Client: The target is holo-[acyl-carrier-protein] synthase from the Bacteroidota/Chlorobiota group.

Target sequence: MIKGIGVDNVDVRRIARTLQQYGERFEQKIFTPEEIVYCRWSPERTAERYAARFAAKEAFAKAIGTGVRLGFRWREVSVGKEKTGRPILYLSGGMAERYGHLRSHISLSHTDDMAIAMIVLEEEL

Starting nanobody: EVQLVESGGGLVQPGGSLRLSCAASGYTDIFEYMGWYRQAPGKGREFVAAIYIVKPPEYADSVKGRFTISRDNSKNTVYLQMNSLRAEDTAVYYCAAKDGPYDPPRYWGQGTQVTVSS

Co-folded model of the target and the binder:
Amino acid sequence: MIKGIGVDNVDVRRIARTLQQYGERFEQKIFTPEEIVYCRWSPERTAERYAARFAAKEAFAKAIGTGVRLGFRWREVSVGKEKTGRPILYLSGGMAERYGHLRSHISLSHTDDMAIAMIVLEEEL
Amino acid sequence: EVQLVESGGGLVQPGGSLRLSCAASGYTDIFEYMGWYRQAPGKGREFVAAIYIVKPPEYADSVKGRFTISRDNSKNTVYLQMNSLRAEDTAVYYCAAKDGPYDPPRYWGQGTQVTVSS
Repeated sequence: MIKGIGVDNVDVRRIARTLQQYGERFEQKIFTPEEIVYCRWSPERTAERYAARFAAKEAFAKAIGTGVRLGFRWREVSVGKEKTGRPILYLSGGMAERYGHLRSHISLSHTDDMAIAMIVLEEEL
Repeated sequence: EVQLVESGGGLVQPGGSLRLSCAASGYTDIFEYMGWYRQAPGKGREFVAAIYIVKPPEYADSVKGRFTISRDNSKNTVYLQMNSLRAEDTAVYYCAAKDGPYDPPRYWGQGTQVTVSS
């Protein structure tokens, strides 16, 4: 049973400007250490990699329908990769306690200017 | 202890301008969201404008094109530039902040009065 679907897009240029304006404060607020290492690995792709991960976290927040009583925590939702290079979601902390029982599916795409993420959450039988 | 303090309210003639400021203290991180709400006498509190870390600013339809929200890159300080003020903009203006994008505002200021009158 599908429990939720979320989609979001993020302007890569806005991410680039945010990185310029806030630097490490932005990175450490939104992204896990593992995500920061990955995104910074290729300087020319840093903004697009952050944009994709930001879009994924936003899409996850939409998919769970962040109710009045359920807070979203940026760093408790992390985008990683399988050995094949496929993106996957990792949950930790309160996000894992509340939503870790759901099977998540994630797809990422981008152009030069925009990153998009889609997330589908399922409750398994 | 997190505190939000609004300033810049006052009396202004129709068509005039005011700039509101909201300064946060007791919080070292960046708020995900800072915004302005207003409440006229006998009415509920209504959304005016919001600024995010990444997403573009949002405005209530009633203020689009007249109000501009901005923030200080070095501090948790937000500004509301209010132009072409009208009598219906008369209200107490409240600053609000939150840490999550879809949570309700967690922190509120005490409010600053804006009065638009001839």

Consultant: Every structure here, and every gain, loss or tie in binding, is computed rather than measured.

Client: Numbering each chain sequentially, what does the nanobody's Gly100 to Tyr do?

Consultant: Gly100, in CDR3, has no assignable contacts, because the starting design lacks a reliable pose. Predicted binding becomes much stronger. Tyr100 lies against the target's Arg73, plausibly supplying surface that glycine cannot. This variant becomes the baseline.

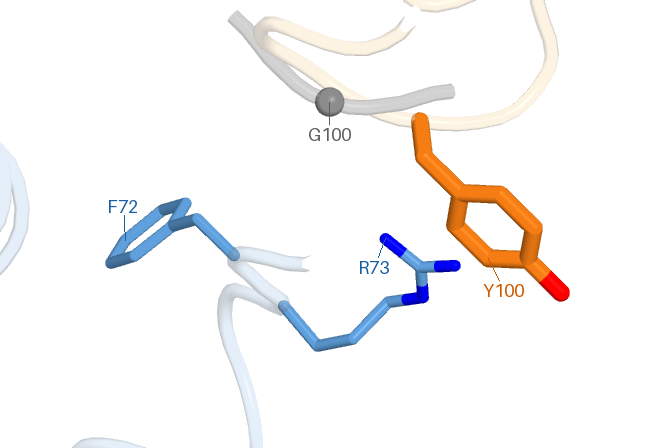
Gly100 to Tyr near target Phe72 and Arg73, with the old side chain gray, the new orange and target residues blue. Each close-up shows one of several predicted models, with close polar atoms joined by dashes; a bond that most other predictions lack is treated as absent in the text.

Client: What about Tyr27 to Arg, Asp29 to Glu, Ile30 to Asn and Tyr102 to Glu?

Consultant: In CDR1, Tyr27 grazes target Lys29, Asp29 salt-bridges to it, and Ile30 packs against target Tyr22, Arg25 and Phe26. In CDR3, Tyr102 hydrogen-bonds to target Glu58 and rests on Ala61, Arg69 and Phe72. Predicted binding is much weaker, with no dependable pose. Lost packing and a negative charge near Glu58 could both contribute.

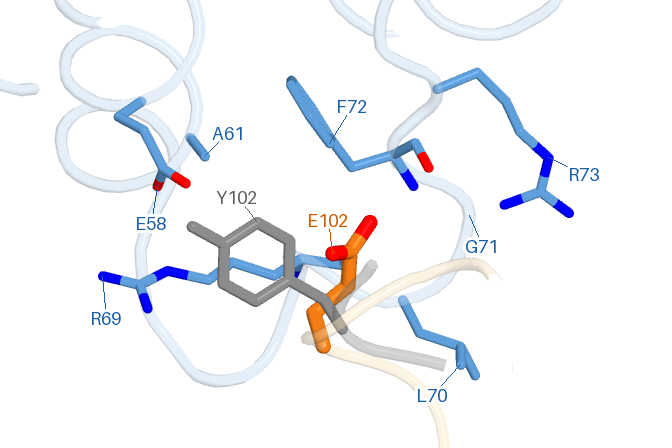
Tyr102 to Glu, overlaid on the baseline pose near target Glu58, Arg69 and Phe72.

Client: And Ile30 to Ala, Ile53 to Val, Pro56 to Val and Pro104 to Ala?

Consultant: Ile30 and CDR2's Ile53 both touch target Phe26 and Lys29, Pro56 meets target Arg14, and Pro104 brushes target Leu70. The predictions show far weaker binding and no settled placement. Shortening both isoleucines may leave gaps, though losing the rigid prolines could also matter.

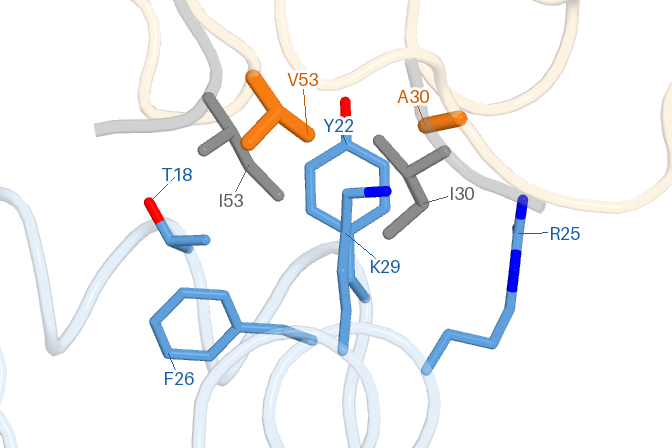
Ile53 to Val and Ile30 to Ala, overlaid on the baseline pose near target Tyr22, Phe26 and Lys29.

Client: How do Glu32 to Met and Val54 to Gln fare?

Consultant: Glu32, in CDR1, hydrogen-bonds to target Trp74. Val54, in CDR2, nestles among target Ile15, Phe26 and Phe54. Predicted binding is much weaker, and the pose becomes uncertain. Methionine gives up the hydrogen bond, while glutamine probably fits the hydrophobic pocket poorly.

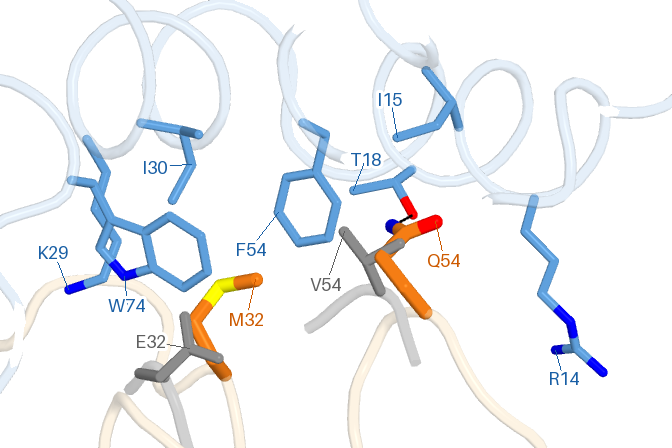
Val54 to Gln and Glu32 to Met near target Ile15, Phe54 and Trp74.

Client: What happens with Thr28 to Tyr, Ile30 to Tyr, Glu32 to Leu and Asp103 to Met?

Consultant: Thr28 skims target Arg25, Ile30 leans on the same helix, and Glu32 bonds to target Trp74. Asp103 salt-bridges to target Arg73 and hydrogen-bonds to Gly71's backbone. Modelled binding is weaker. Tyr28 makes no lasting contact, Tyr30 stays on the helix, Leu32 packs against Trp74, and Met103 shifts to target Val68 and Arg69. The added packing may not repay the polar bonds lost at positions 32 and 103.

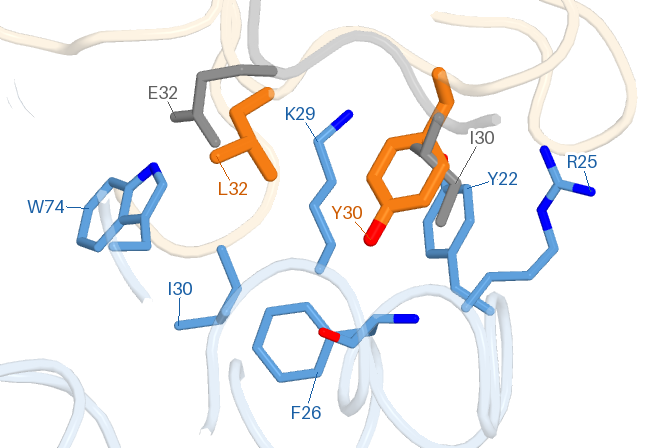
Ile30 to Tyr and Glu32 to Leu near target Tyr22, Lys29 and Trp74.

Client: What about Glu32 to Asp with Tyr33 to Glu?

Consultant: Glu32 bonds to target Trp74, while Tyr33 has no consistent target contact. This pair makes predicted binding much stronger. Asp32 keeps the hydrogen bond and adds a salt bridge to target Lys29, perhaps because the shorter acid sits better between them. Glu33 makes no regular contact but could help indirectly. Both mutations enter the baseline.

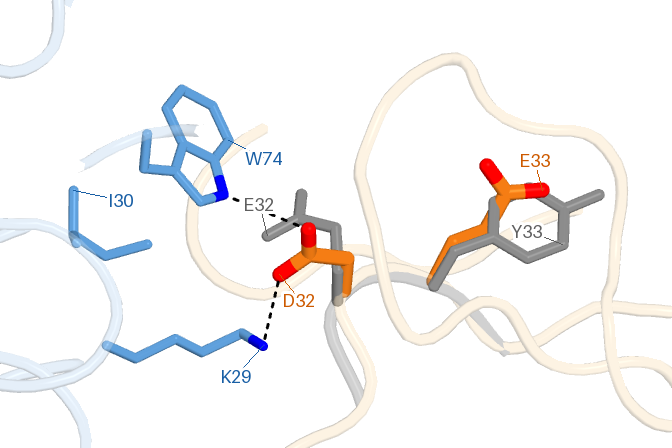
Glu32 to Asp and Tyr33 to Glu near target Lys29 and Trp74.

Client: And Ile30 to Val, Val54 to Asn, Tyr102 to Leu and Pro104 to Gly?

Consultant: Ile30 touches target Tyr22 and Arg25, Val54 occupies its pocket, Tyr102 bonds to target Glu58, and Pro104 grazes target Leu70. Far weaker binding is predicted, without a trustworthy pose. Polar asparagine in the pocket and the missing tyrosine hydroxyl are both possible causes.

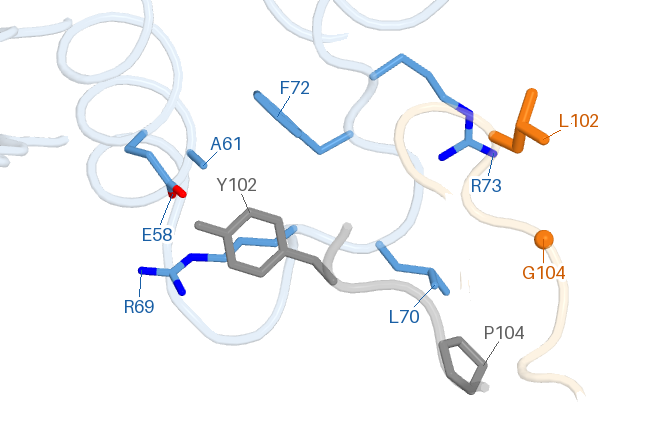
Tyr102 to Leu and Pro104 to Gly, overlaid on the baseline pose near target Glu58, Leu70 and Phe72.

Client: How about Val54 to Leu with Pro104 to Glu?

Consultant: Val54 contacts target Ile15, Phe26 and Phe54, and Pro104 only brushes target Leu70. Computed binding is much weaker, with no clear placement. Leucine is hydrophobic too, so the pocket may be selective about shape. Alternatively, CDR3 may need its proline.

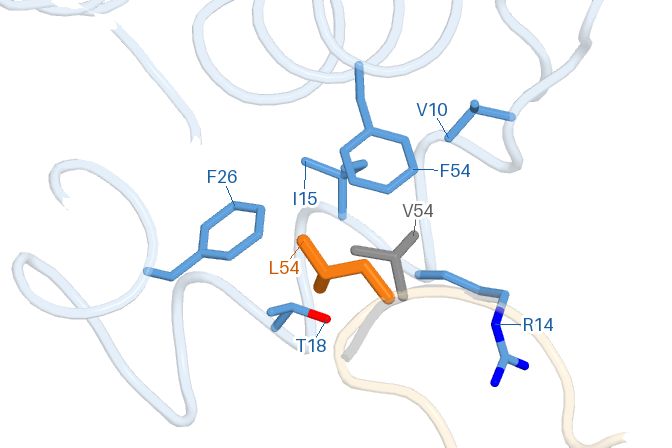
Val54 to Leu, overlaid on the baseline pose near target Ile15, Phe26 and Phe54.

Client: What of Ile30 to Pro, Pro57 to Thr, Tyr100 to Leu and Tyr102 to Leu?

Consultant: Ile30's backbone hydrogen-bonds to target Lys29, and Pro57 lightly touches target Arg14. The tyrosines meet target Arg73 and Glu58, respectively. Predicted binding comes out much weaker, and no reliable pose emerges. Proline may distort CDR1, and Leu102 cannot keep the bond to Glu58.

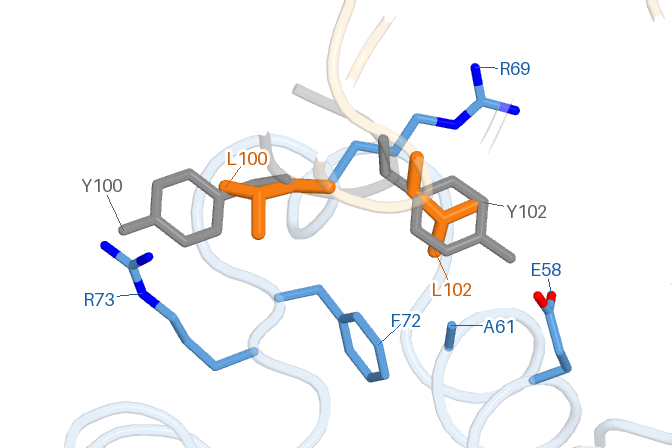
Tyr102 to Leu and Tyr100 to Leu near target Glu58, Phe72 and Arg73.

Client: What does Asp29 to Gly do alone?

Consultant: Asp29 now only skims target Arg25 and Lys29. Predicted binding is essentially unchanged. Gly29's backbone hydrogen-bonds to Arg25, and the nanobody's Asp99 gains a backbone bond to Lys29. The acid appears dispensable, but the baseline keeps it.

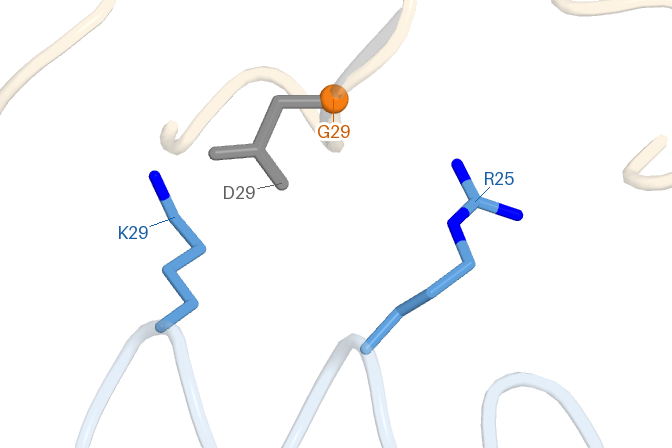
Asp29 to Gly near target Arg25 and Lys29.

Client: And Ile53 to Gln alone?

Consultant: Ile53 packs against target Phe26 and Lys29, with a backbone hydrogen bond to Thr18. This single mutation makes predicted binding much weaker and leaves the pose unresolved. An amide probably suits the aromatic ring and lysine's hydrocarbon stem poorly.

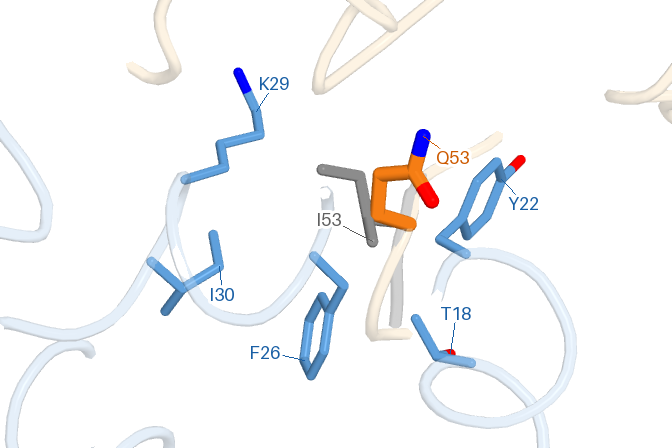
Ile53 to Gln, overlaid on the baseline pose near target Thr18, Phe26 and Lys29.

Client: What about Ile30 to Pro, Phe31 to Leu, Asp32 to Ser and Pro56 to Ile?

Consultant: Ile30 lies along target Tyr22 and Arg25, and Phe31 has no regular target contact. Asp32 links target Lys29 and Trp74, while Pro56 touches target Arg14. Binding is predicted to be far weaker, with no convincing pose. Serine removes the charge, and moving prolines may reshape both loops.

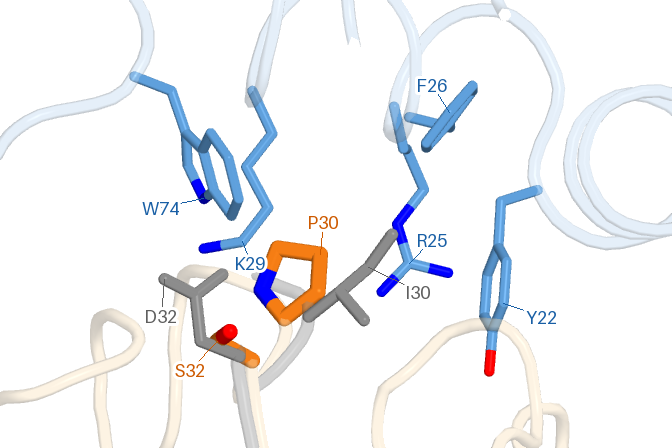
Ile30 to Pro and Asp32 to Ser, overlaid on the baseline pose near target Tyr22, Lys29 and Trp74.

Client: How do Lys55 to Ala and Tyr100 to Trp fare?

Consultant: Lys55, in CDR2, bonds through its backbone to target Arg14, and Tyr100 rests on target Arg73. Much weaker binding is predicted, and the placement is uncertain. Tryptophan may be too bulky, or lysine's charge may matter in ways its contacts don't show.

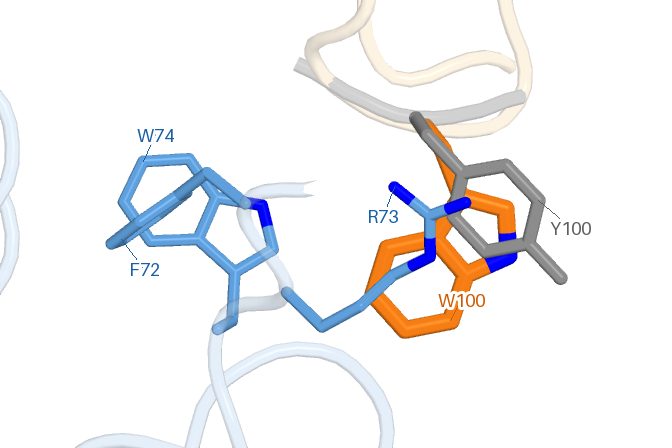
Tyr100 to Trp, overlaid on the baseline pose near target Phe72, Arg73 and Trp74.

Client: And Lys55 to Arg with Tyr100 to Ile?

Consultant: The original residues again meet target Arg14 and Arg73. Predicted binding holds about level. Arg55 salt-bridges to target Asp8 and Glu58, and Ile100 packs against target Gly71 and Arg73, but the nanobody's Asp103 loses its bridge to Arg73. Gains and losses may cancel, and the baseline stands.

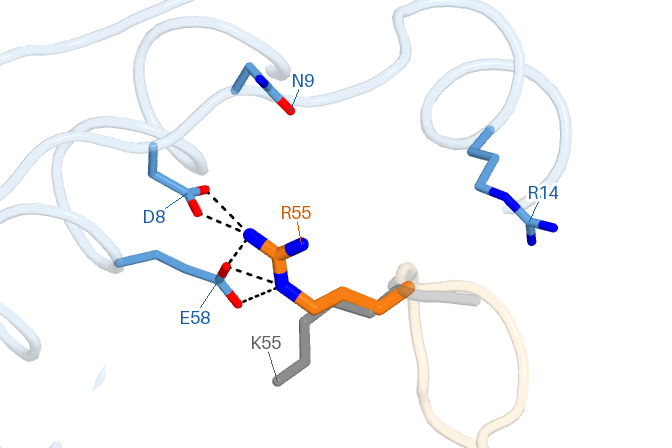
Lys55 to Arg near target Asp8, Arg14 and Glu58.

Client: What about Asp29 to Gly, Tyr52 to Gly, Ile53 to Leu and Tyr100 to Glu?

Consultant: Asp29 grazes target Arg25 and Lys29, and Tyr52 has no consistent target contact. Ile53 touches target Phe26 and Lys29, and Tyr100 meets target Arg73. Together the mutations give stronger predicted binding. Leu53 also reaches target Tyr22, and Glu100 salt-bridges to Arg73 while still packing against it. The glycines contribute little contact. Lys55 gains a bridge to target Asp8, although Asp32 loses its bridge to Lys29. Broader packing and new charge pairs may explain the gain, but no mutation can take sole credit. All four join the baseline.

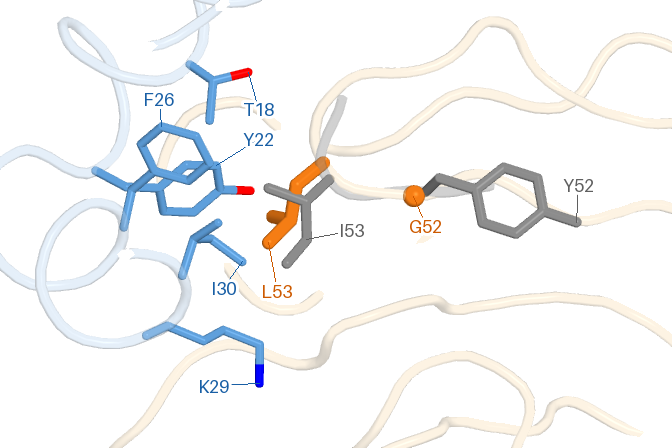
Ile53 to Leu and Tyr52 to Gly near target Tyr22, Phe26 and Lys29.

Client: Which design is best overall?

Consultant: That one, with a confidently modelled interface and much stronger predicted binding than the start. It carries Asp29 to Gly, Glu32 to Asp, Tyr33 to Glu, Tyr52 to Gly, Ile53 to Leu and Gly100 to Glu.

Final nanobody: EVQLVESGGGLVQPGGSLRLSCAASGYTGIFDEMGWYRQAPGKGREFVAAIGLVKPPEYADSVKGRFTISRDNSKNTVYLQMNSLRAEDTAVYYCAAKDEPYDPPRYWGQGTQVTVSS

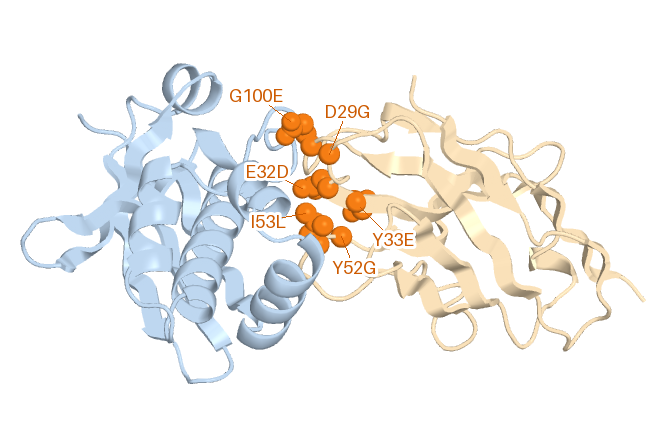
The final complex, with the target pale blue, the nanobody pale orange and side chains that differ from the start as orange spheres.

Client: So what does this target want from a binder?

Consultant: The predictions favor hydrophobic nanobody residues on the target's helices: Ile30 and Leu53 against Tyr22, Phe26 and Lys29, and compact Val54 among Ile15, Phe26 and Phe54. Around these, they favor polar partners: Asp32 for target Trp74, a positive residue at 55 for target Asp8, Tyr102 for target Glu58, and acids at 100 and 103 for target Arg73. Position 100 also accommodates tyrosine, and position 29 needs no side chain.

The clearest thing to avoid is glutamine at 53. The predictions also disfavor replacing Ile30, Val54, Tyr102, Pro56 or Pro104, or removing the acids at 32 and 103, though that evidence comes only from combined mutations.